Biochemist: The target is a tRNA-specific adenosine deaminase from Planctomycetota.

Target sequence: MIRESFDSEFDEGDYSEDEMTGGLSGKEGISFEYSDGDFSGGDIPGHELIDWDQMFMRRALTLAQQARQEDEVPVGAVVTFGNRVVGAGWNQRESLQDPTAHAEMIAITQAAAALSSWRLEKCTLYVTLEPCPMCAGAVLQARVPRVVFGASDPKGGAVTTLYRMLDDPRFNHRSDVTSGVLADQCGAILSQFFQEKRRQGKK

Starting binder: MDEERYKEIKEKMKELVKKLVASGKKYTFQELFEILYEHIMDEGYGDMDMDDMIKLIEKHIRYFVKLAKQQQ

Computed backbone of the complex, before any changes:
Amino acid sequence: MIRESFDSEFDEGDYSEDEMTGGLSGKEGISFEYSDGDFSGGDIPGHELIDWDQMFMRRALTLAQQARQEDEVPVGAVVTFGNRVVGAGWNQRESLQDPTAHAEMIAITQAAAALSSWRLEKCTLYVTLEPCPMCAGAVLQARVPRVVFGASDPKGGAVTTLYRMLDDPRFNHRSDVTSGVLADQCGAILSQFFQEKRRQGKK
Amino acid sequence: MDEERYKEIKEKMKELVKKLVASGKKYTFQELFEILYEHIMDEGYGDMDMDDMIKLIEKHIRYFVKLAKQQQ
Repeated sequence: MIRESFDSEFDEGDYSEDEMTGGLSGKEGISFEYSDGDFSGGDIPGHELIDWDQMFMRRALTLAQQARQEDEVPVGAVVTFGNRVVGAGWNQRESLQDPTAHAEMIAITQAAAALSSWRLEKCTLYVTLEPCPMCAGAVLQARVPRVVFGASDPKGGAVTTLYRMLDDPRFNHRSDVTSGVLADQCGAILSQFFQEKRRQGKK
Repeated sequence: MDEERYKEIKEKMKELVKKLVASGKKYTFQELFEILYEHIMDEGYGDMDMDDMIKLIEKHIRYFVKLAKQQQ
């Protein structure tokens, strides 16, 4: 009876703006959790509190797991234009027998095709492992303005470890860099993969 | 986006929200937002205006909260 009179009405369009009026503040909406009855009621946080970098790195991690399932080094990458994914890839060096088939190369190529442009000037590259010199060079060639990576690569990283190719003023392009996004998860999938290969390597 | 395509994605979003509520699982705002964003992309509506997409997602998060309270 009371439930029917209040909640059964046709509410789709009627509630959209009133529930989001000015009550949000950036700080109060750090996080909320919903379960049956836990929420005390009130406005939800606004979309401005979304951590887009974690969101897109989580997508890249899903692609890294695809690589792992195919017995490839588990690296995944996405390219975004604004907040829209326009390219995605995972490491395919073994399946394609192509030494350049890195996750970043595949994602960049897809993004260029999707945008009909070799210039990716409004894009961000998200990749689970620090780019190698080849992929950092591809970033420079594509004019990618921002790169976000998860785990550092002490053996081949060309952004913050062995080289700093994306902020070297001698190149005609530089990228803003954010490192460490979901770094523990990005590192763990690699460590687990190489541990498993060592266990299998007694051939 | 034409009115019929918009009505289609709205219905798909409502059905997804009902499934999420029925699962009884707890979600953060970030998690719900990501699930709904991915659903729009997977269903082929990634050409939607970003402001409209965000409004659609937030509307359906409010719908989630409403339905979750009703299951009390």

Structural biologist: All structures and binding effects here are computed predictions, not measurements.

Biochemist: Predict the outcome of F29H + Y37M on complex formation.

Structural biologist: Complex formation is predicted to be strongly disfavoured. Binder F29 rests against the target's I44 to H47 loop and I50, while binder Y37 lies on target W52, M55 and F56 and hydrogen-bonds to the N83 backbone. Histidine is more polar than phenylalanine, and methionine lacks tyrosine's ring and hydroxyl. Either could matter, but the mutant has no reliable placement to inspect.

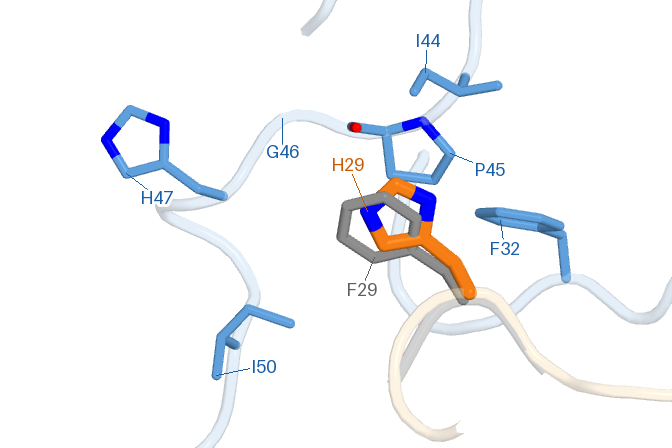
F29H near target I44, H47 and I50, with the old side chain gray, the new one orange and target residues blue. Each close-up shows one of several predicted models, with close polar atoms joined by dashes; only those that persist from model to model count as bonds in the text.

Biochemist: Is Y27L + F33N + E58V likely to strengthen binding?

Structural biologist: No, it probably weakens it greatly, and the binding mode becomes uncertain. Binder Y27 only grazes the target, but F33 covers target H47, I50 and W52, and binder E58 hydrogen-bonds to that same histidine. Asparagine offers little hydrophobic surface and valine's side chain cannot hydrogen-bond, so I suspect those two.

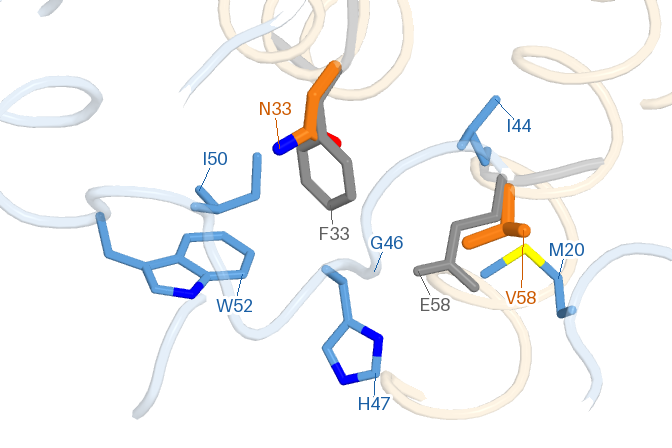
E58V and F33N beside target H47, I50 and W52.

Biochemist: D2S: keep or toss, binding-wise?

Structural biologist: Either; predicted binding is about the same, so we stay with the start. Neither residue holds a lasting contact with the target. The binder moves, bringing its H60 against target Y15 and its F64 away from target Y34.

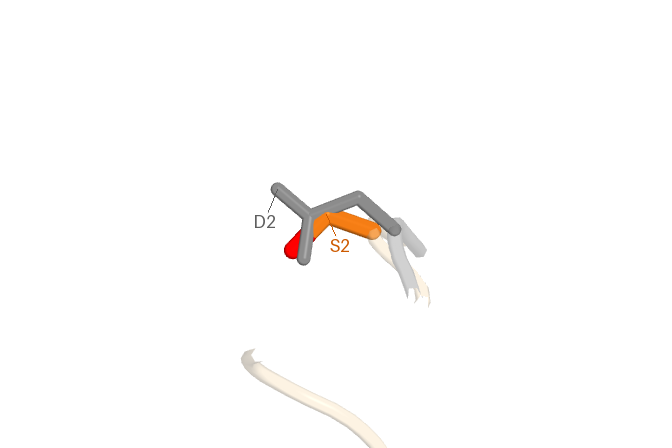
D2S, with no target residue near enough to draw.

Biochemist: In which direction does F33L + K59L + Q71F push binding?

Structural biologist: Sharply downward in the prediction, with no dependable arrangement of the complex. Binder K59 and Q71 have no consistent partners, so suspicion falls on position 33. Leucine is hydrophobic, but may not replace a flat ring against target H47, I50 and W52.

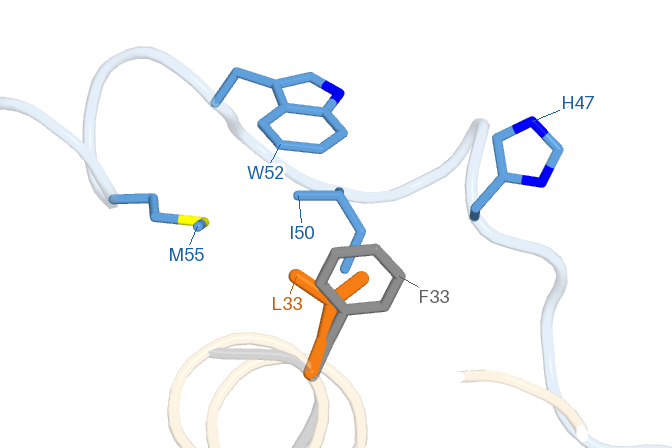
F33L with target H47, I50, W52 and M55.

Biochemist: What do you predict for complex formation with F33Y + G46D + A68E?

Structural biologist: It is expected to be strongly disfavoured. Binder Y33 retains target H47 and I50 but loses W52, and as the binder moves, its F29 leaves target I44 and H47. Binder position 46 still only brushes target R84, and 68 stays unengaged. Replacing a loop glycine or adding acids near an acidic target could also hurt, so I cannot single out the tyrosine.

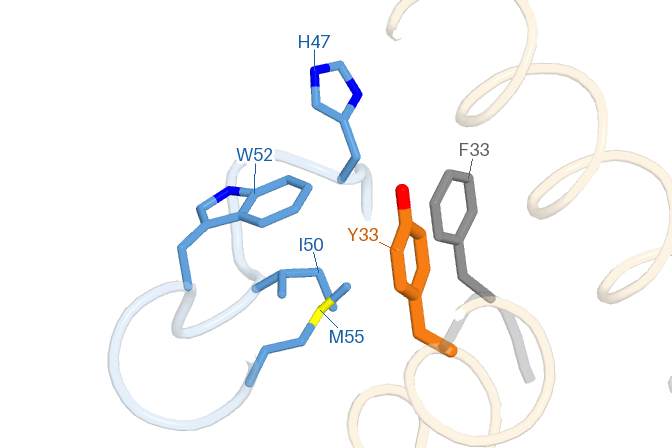
F33Y beside target H47, I50 and W52.

Biochemist: Is F29Y + M41F + I54Y likely to strengthen binding?

Structural biologist: Yes, likely, and it becomes the best design so far. In a repositioned binder, Y29 keeps target I44, G46 and I50, gives up H47 and hydrogen-bonds to the P45 backbone. Binder position 41 trades target R84 for V85. Binder Y54 reaches beyond isoleucine's partner, target H47, to touch W52 and hydrogen-bond to N83. Tyrosine can pair a broad face with a polar tip, which plausibly helps, though the three changes share the credit.

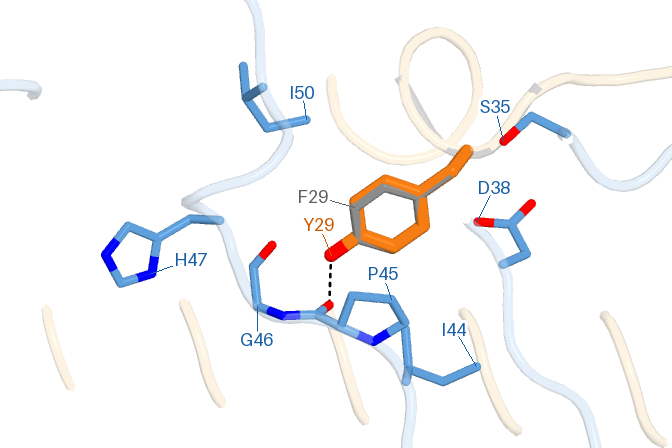
F29Y with target I44, P45, G46 and I50.

Biochemist: On that new base, Y54H + K66Y + L67V: keep or toss?

Structural biologist: Toss; predicted binding is far worse, and the docking is unreliable. Binder K66 and L67 have no regular target contacts, whereas Y54 spans target H47, W52 and N83. Histidine may be too short for that job, although valine could also unsettle the binder's helix.

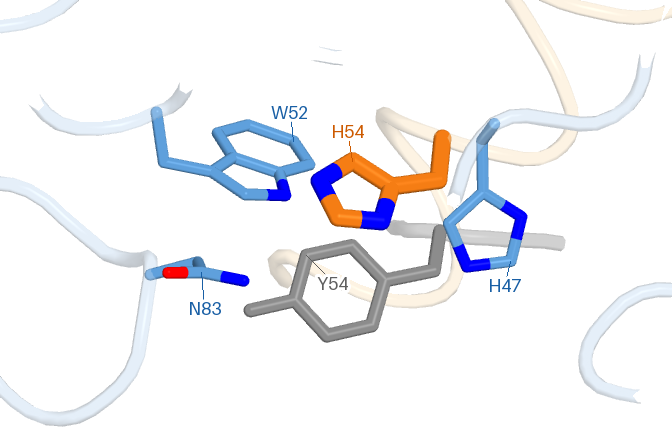
Y54H near target H47, W52 and N83.

Biochemist: Which way does Y29K push binding?

Structural biologist: Steeply downward, by prediction, and this time one change is responsible. No trustworthy complex emerges. Lysine presumably cannot match the ring's fit against target I44, G46 and I50, and it brings a charge to a largely nonpolar patch.

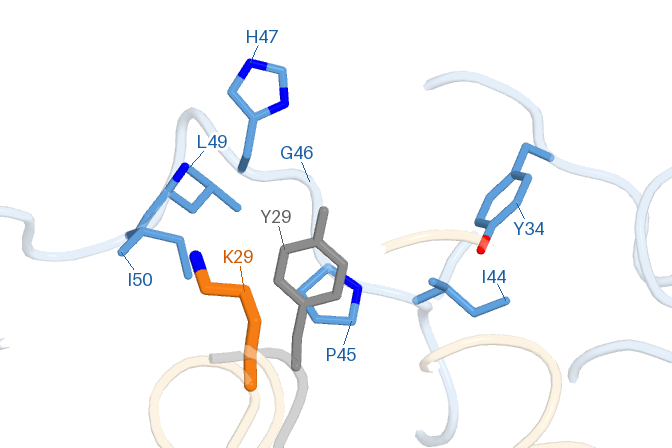
Y29K beside target I44, P45, G46 and I50.

Biochemist: Predict how Y29V + Q30R + D49N affects complex formation.

Structural biologist: It is predicted to be heavily disfavoured. The binder settles differently, with V29 meeting target F32 and F39 instead of the I44 loop. Binder R30 still touches target I50, but its hydrogen bond goes to the L49 backbone, where glutamine's goes to that of D51. Binder position 49 loses a faint contact with target R84, and Y37 loses its bond to the target's V85 backbone. Valine may simply be too small, though it is not tested alone.

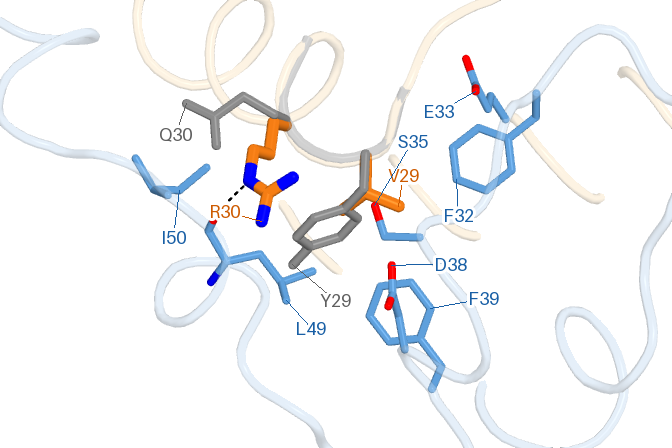
Y29V and Q30R with target F32, F39, L49 and I50.

Biochemist: Is M48S + Q71I likely to tighten binding?

Structural biologist: No, it probably weakens it. Binder M48 hydrogen-bonds through its backbone to target R84; with serine, that bond goes and the binder shifts. Serine has the same backbone groups, so methionine may help shape the loop. Binder position 71 stays out of contact.

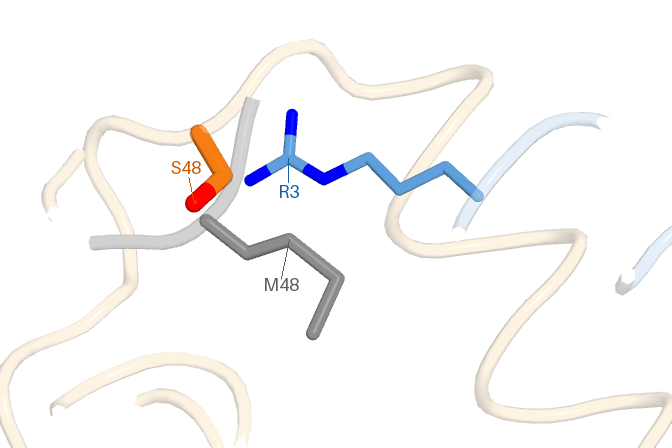
M48S near target R3.

Biochemist: Y37F + D52K: keep or toss?

Structural biologist: Toss; modelled binding falls steeply, with no credible placement. Phenylalanine lacks the hydroxyl that lets binder Y37 bond to the backbone of target N83 and V85. Meanwhile, lysine puts a positive charge where binder D52 forms a salt bridge with target R3. Both are plausible costs.

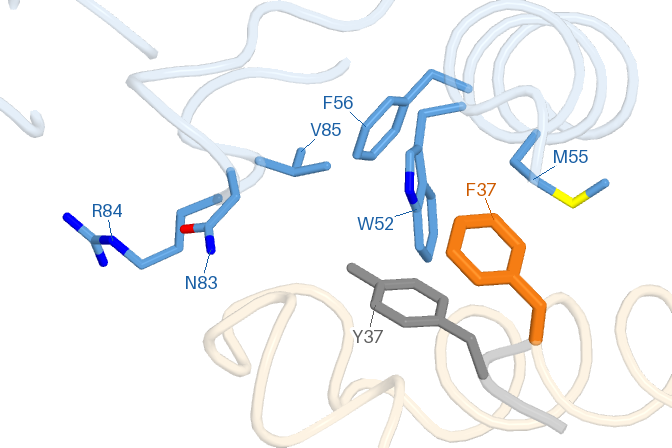
Y37F among target W52, M55, F56, N83 and V85.

Biochemist: In which direction does D42S + A68I push binding?

Structural biologist: Downward, according to the prediction. Binder D42 only skims target R59, serine loses even that, and position 68 has no steady partner either way. Weaker charge attraction is possible, but the contacts explain little.

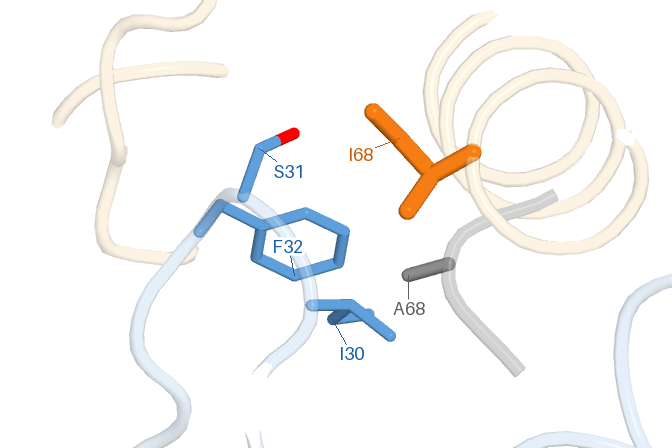
A68I near target I30, S31 and F32.

Biochemist: What is the outlook for complex formation with A22L + H60F?

Structural biologist: It is predicted to be essentially unaffected, so neither change carries forward. Binder position 22 stays off the interface. Binder H60 hydrogen-bonds to target Y15, whereas phenylalanine finds no lasting partner in the shifted complex. That bond looks dispensable.

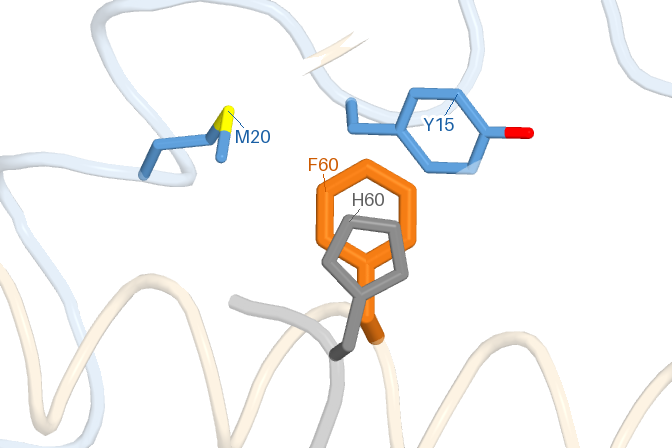
H60F with target Y15 and M20.

Biochemist: Is F33Y + D52L likely to strengthen binding?

Structural biologist: Yes, likely; this is now the best design so far. Binder Y33 keeps target H47, I50 and W52 while letting go of M55, and binder Y37 gains W52. Binder position 52 gives up target F6 and its salt bridge to R3, leaving leucine just grazing target D7. The contacts do not clearly explain the gain. F33Y also appears in an earlier losing mutant, so its companions or the background evidently matter.

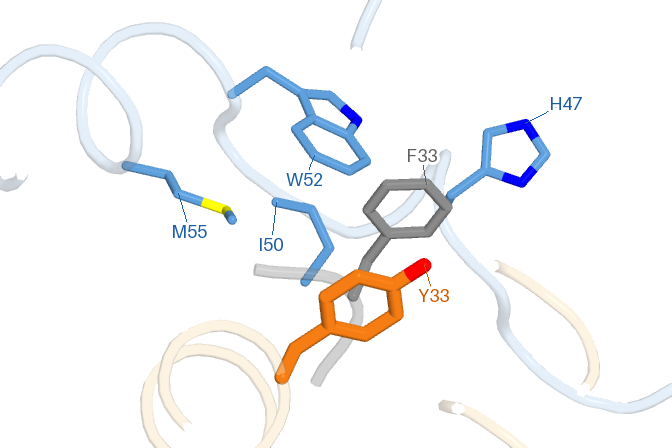
F33Y against target H47, I50, W52 and M55.

Biochemist: Building on that, E38F: keep or toss?

Structural biologist: Keep; predicted binding improves, making this the best design so far. Binder E38 forms a salt bridge with target R59. Phenylalanine still lies against that arginine and also reaches target M55 and F56. Covering this hydrophobic surface seems to be worth more than the charge pair, which competes with water.

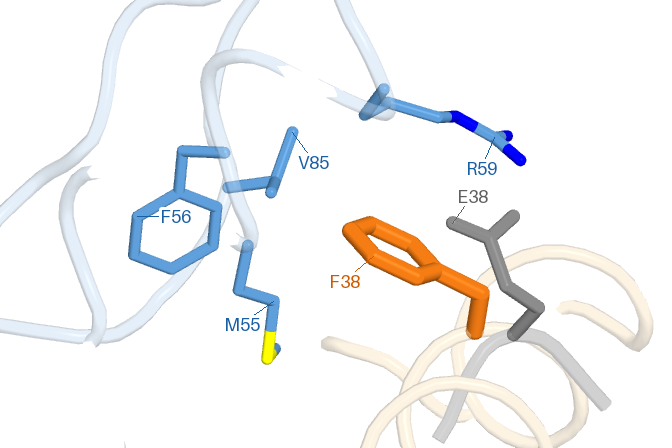
E38F with target M55, F56 and R59.

Biochemist: Where does Y63R push binding?

Structural biologist: Nowhere much in the prediction, so Y63 stays. Arginine exchanges target Y15 for F10 and a salt bridge with D14. As the binder moves, its Y27 loses a backbone bond to target E33, and its Y29 loses the bond to target P45 while gaining G46. The gains and losses may cancel.

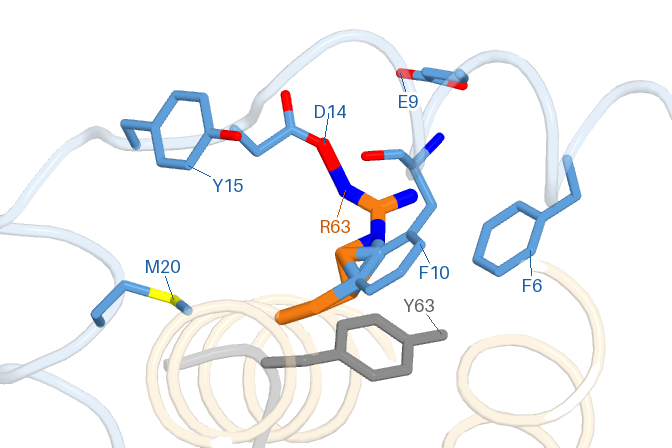
Y63R near target F10, D14 and Y15.

Biochemist: Predict the effect of R62P on complex formation.

Structural biologist: It is expected to stay about the same, and we retain R62. Arginine lies against target M20 and I44, while proline holds neither and would ordinarily strain a helix. In the adjusted complex, binder I61 leaves target I44, Y29 trades target P45 for G46 and L49, and binder E58 bonds to the G46 backbone. Those new contacts may compensate.

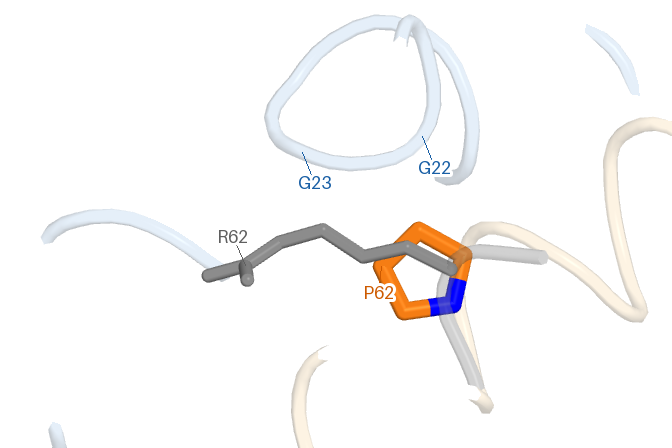
R62P near target G22 and G23.

Biochemist: Is F41V + L52D likely to strengthen binding?

Structural biologist: No, it is probably neutral, and neither is adopted. Binder position 41 loses target V85, while the restored D52 sits more firmly against target F6 than leucine does. The binder also slides, loosening its hold on target S31, E33 and I44 as its Y29 picks up target L49. Unless the changes offset each other, neither F41 nor L52 is essential.

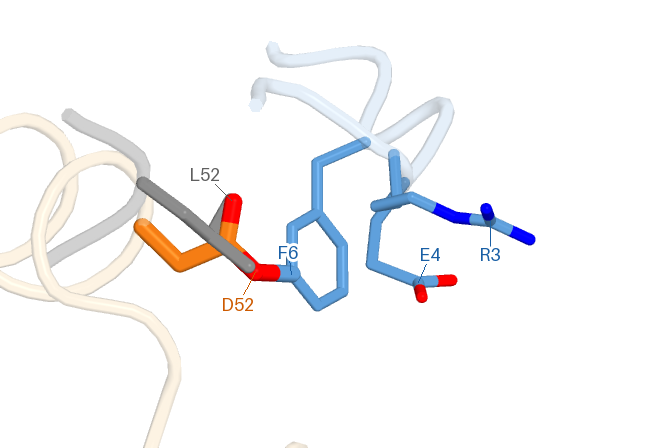
L52D with target R3, E4 and F6.

Biochemist: Which design comes out best overall?

Structural biologist: The one carrying F29Y + F33Y + E38F + M41F + D52L + I54Y. It is predicted to bind far better than the start, with a confidently modelled interface.

Final binder: MDEERYKEIKEKMKELVKKLVASGKKYTYQELYEILYFHIFDEGYGDMDMDLMYKLIEKHIRYFVKLAKQQQ

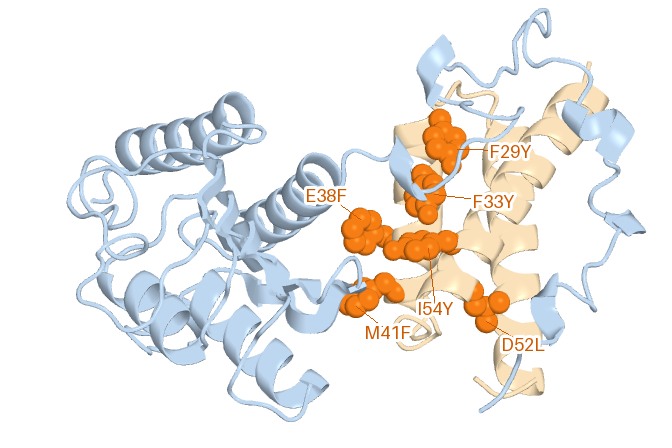
The whole final complex, with the target pale blue, the binder pale orange and side chains that differ from the start as orange spheres.

Biochemist: So what does this target want from a binder?

Structural biologist: The predictions favor a row of aromatic side chains on the binder's second helix. Position 29 suits tyrosine or phenylalanine against target I44, P45 and I50, and position 33 suits the same rings over target H47, I50 and W52. Tyrosine at 37 covers target W52, M55 and F56 while bonding to the backbone of N83 and V85. Phenylalanine at 38 extends that cover over target M55, F56 and R59, the only predicted gain traced to a single change. From the third helix, binder Y54 joins in at target H47, W52 and N83.

Polar contacts border these rings: binder Q30 with the target's D51 backbone, binder E58 with the H47 backbone, binder E34 and D42 with target R58 and R59, and the binder's 46 to 48 loop with target R84. Binder positions 2, 22, 60, 62 and 63 look tolerant, as perhaps do 41 and 52.

The predictions argue most directly against lysine at binder position 29. They also discourage histidine or valine there, asparagine or leucine at 33, methionine or phenylalanine at 37, histidine at 54, and serine at 42 or 48, though each of those appears only alongside other changes.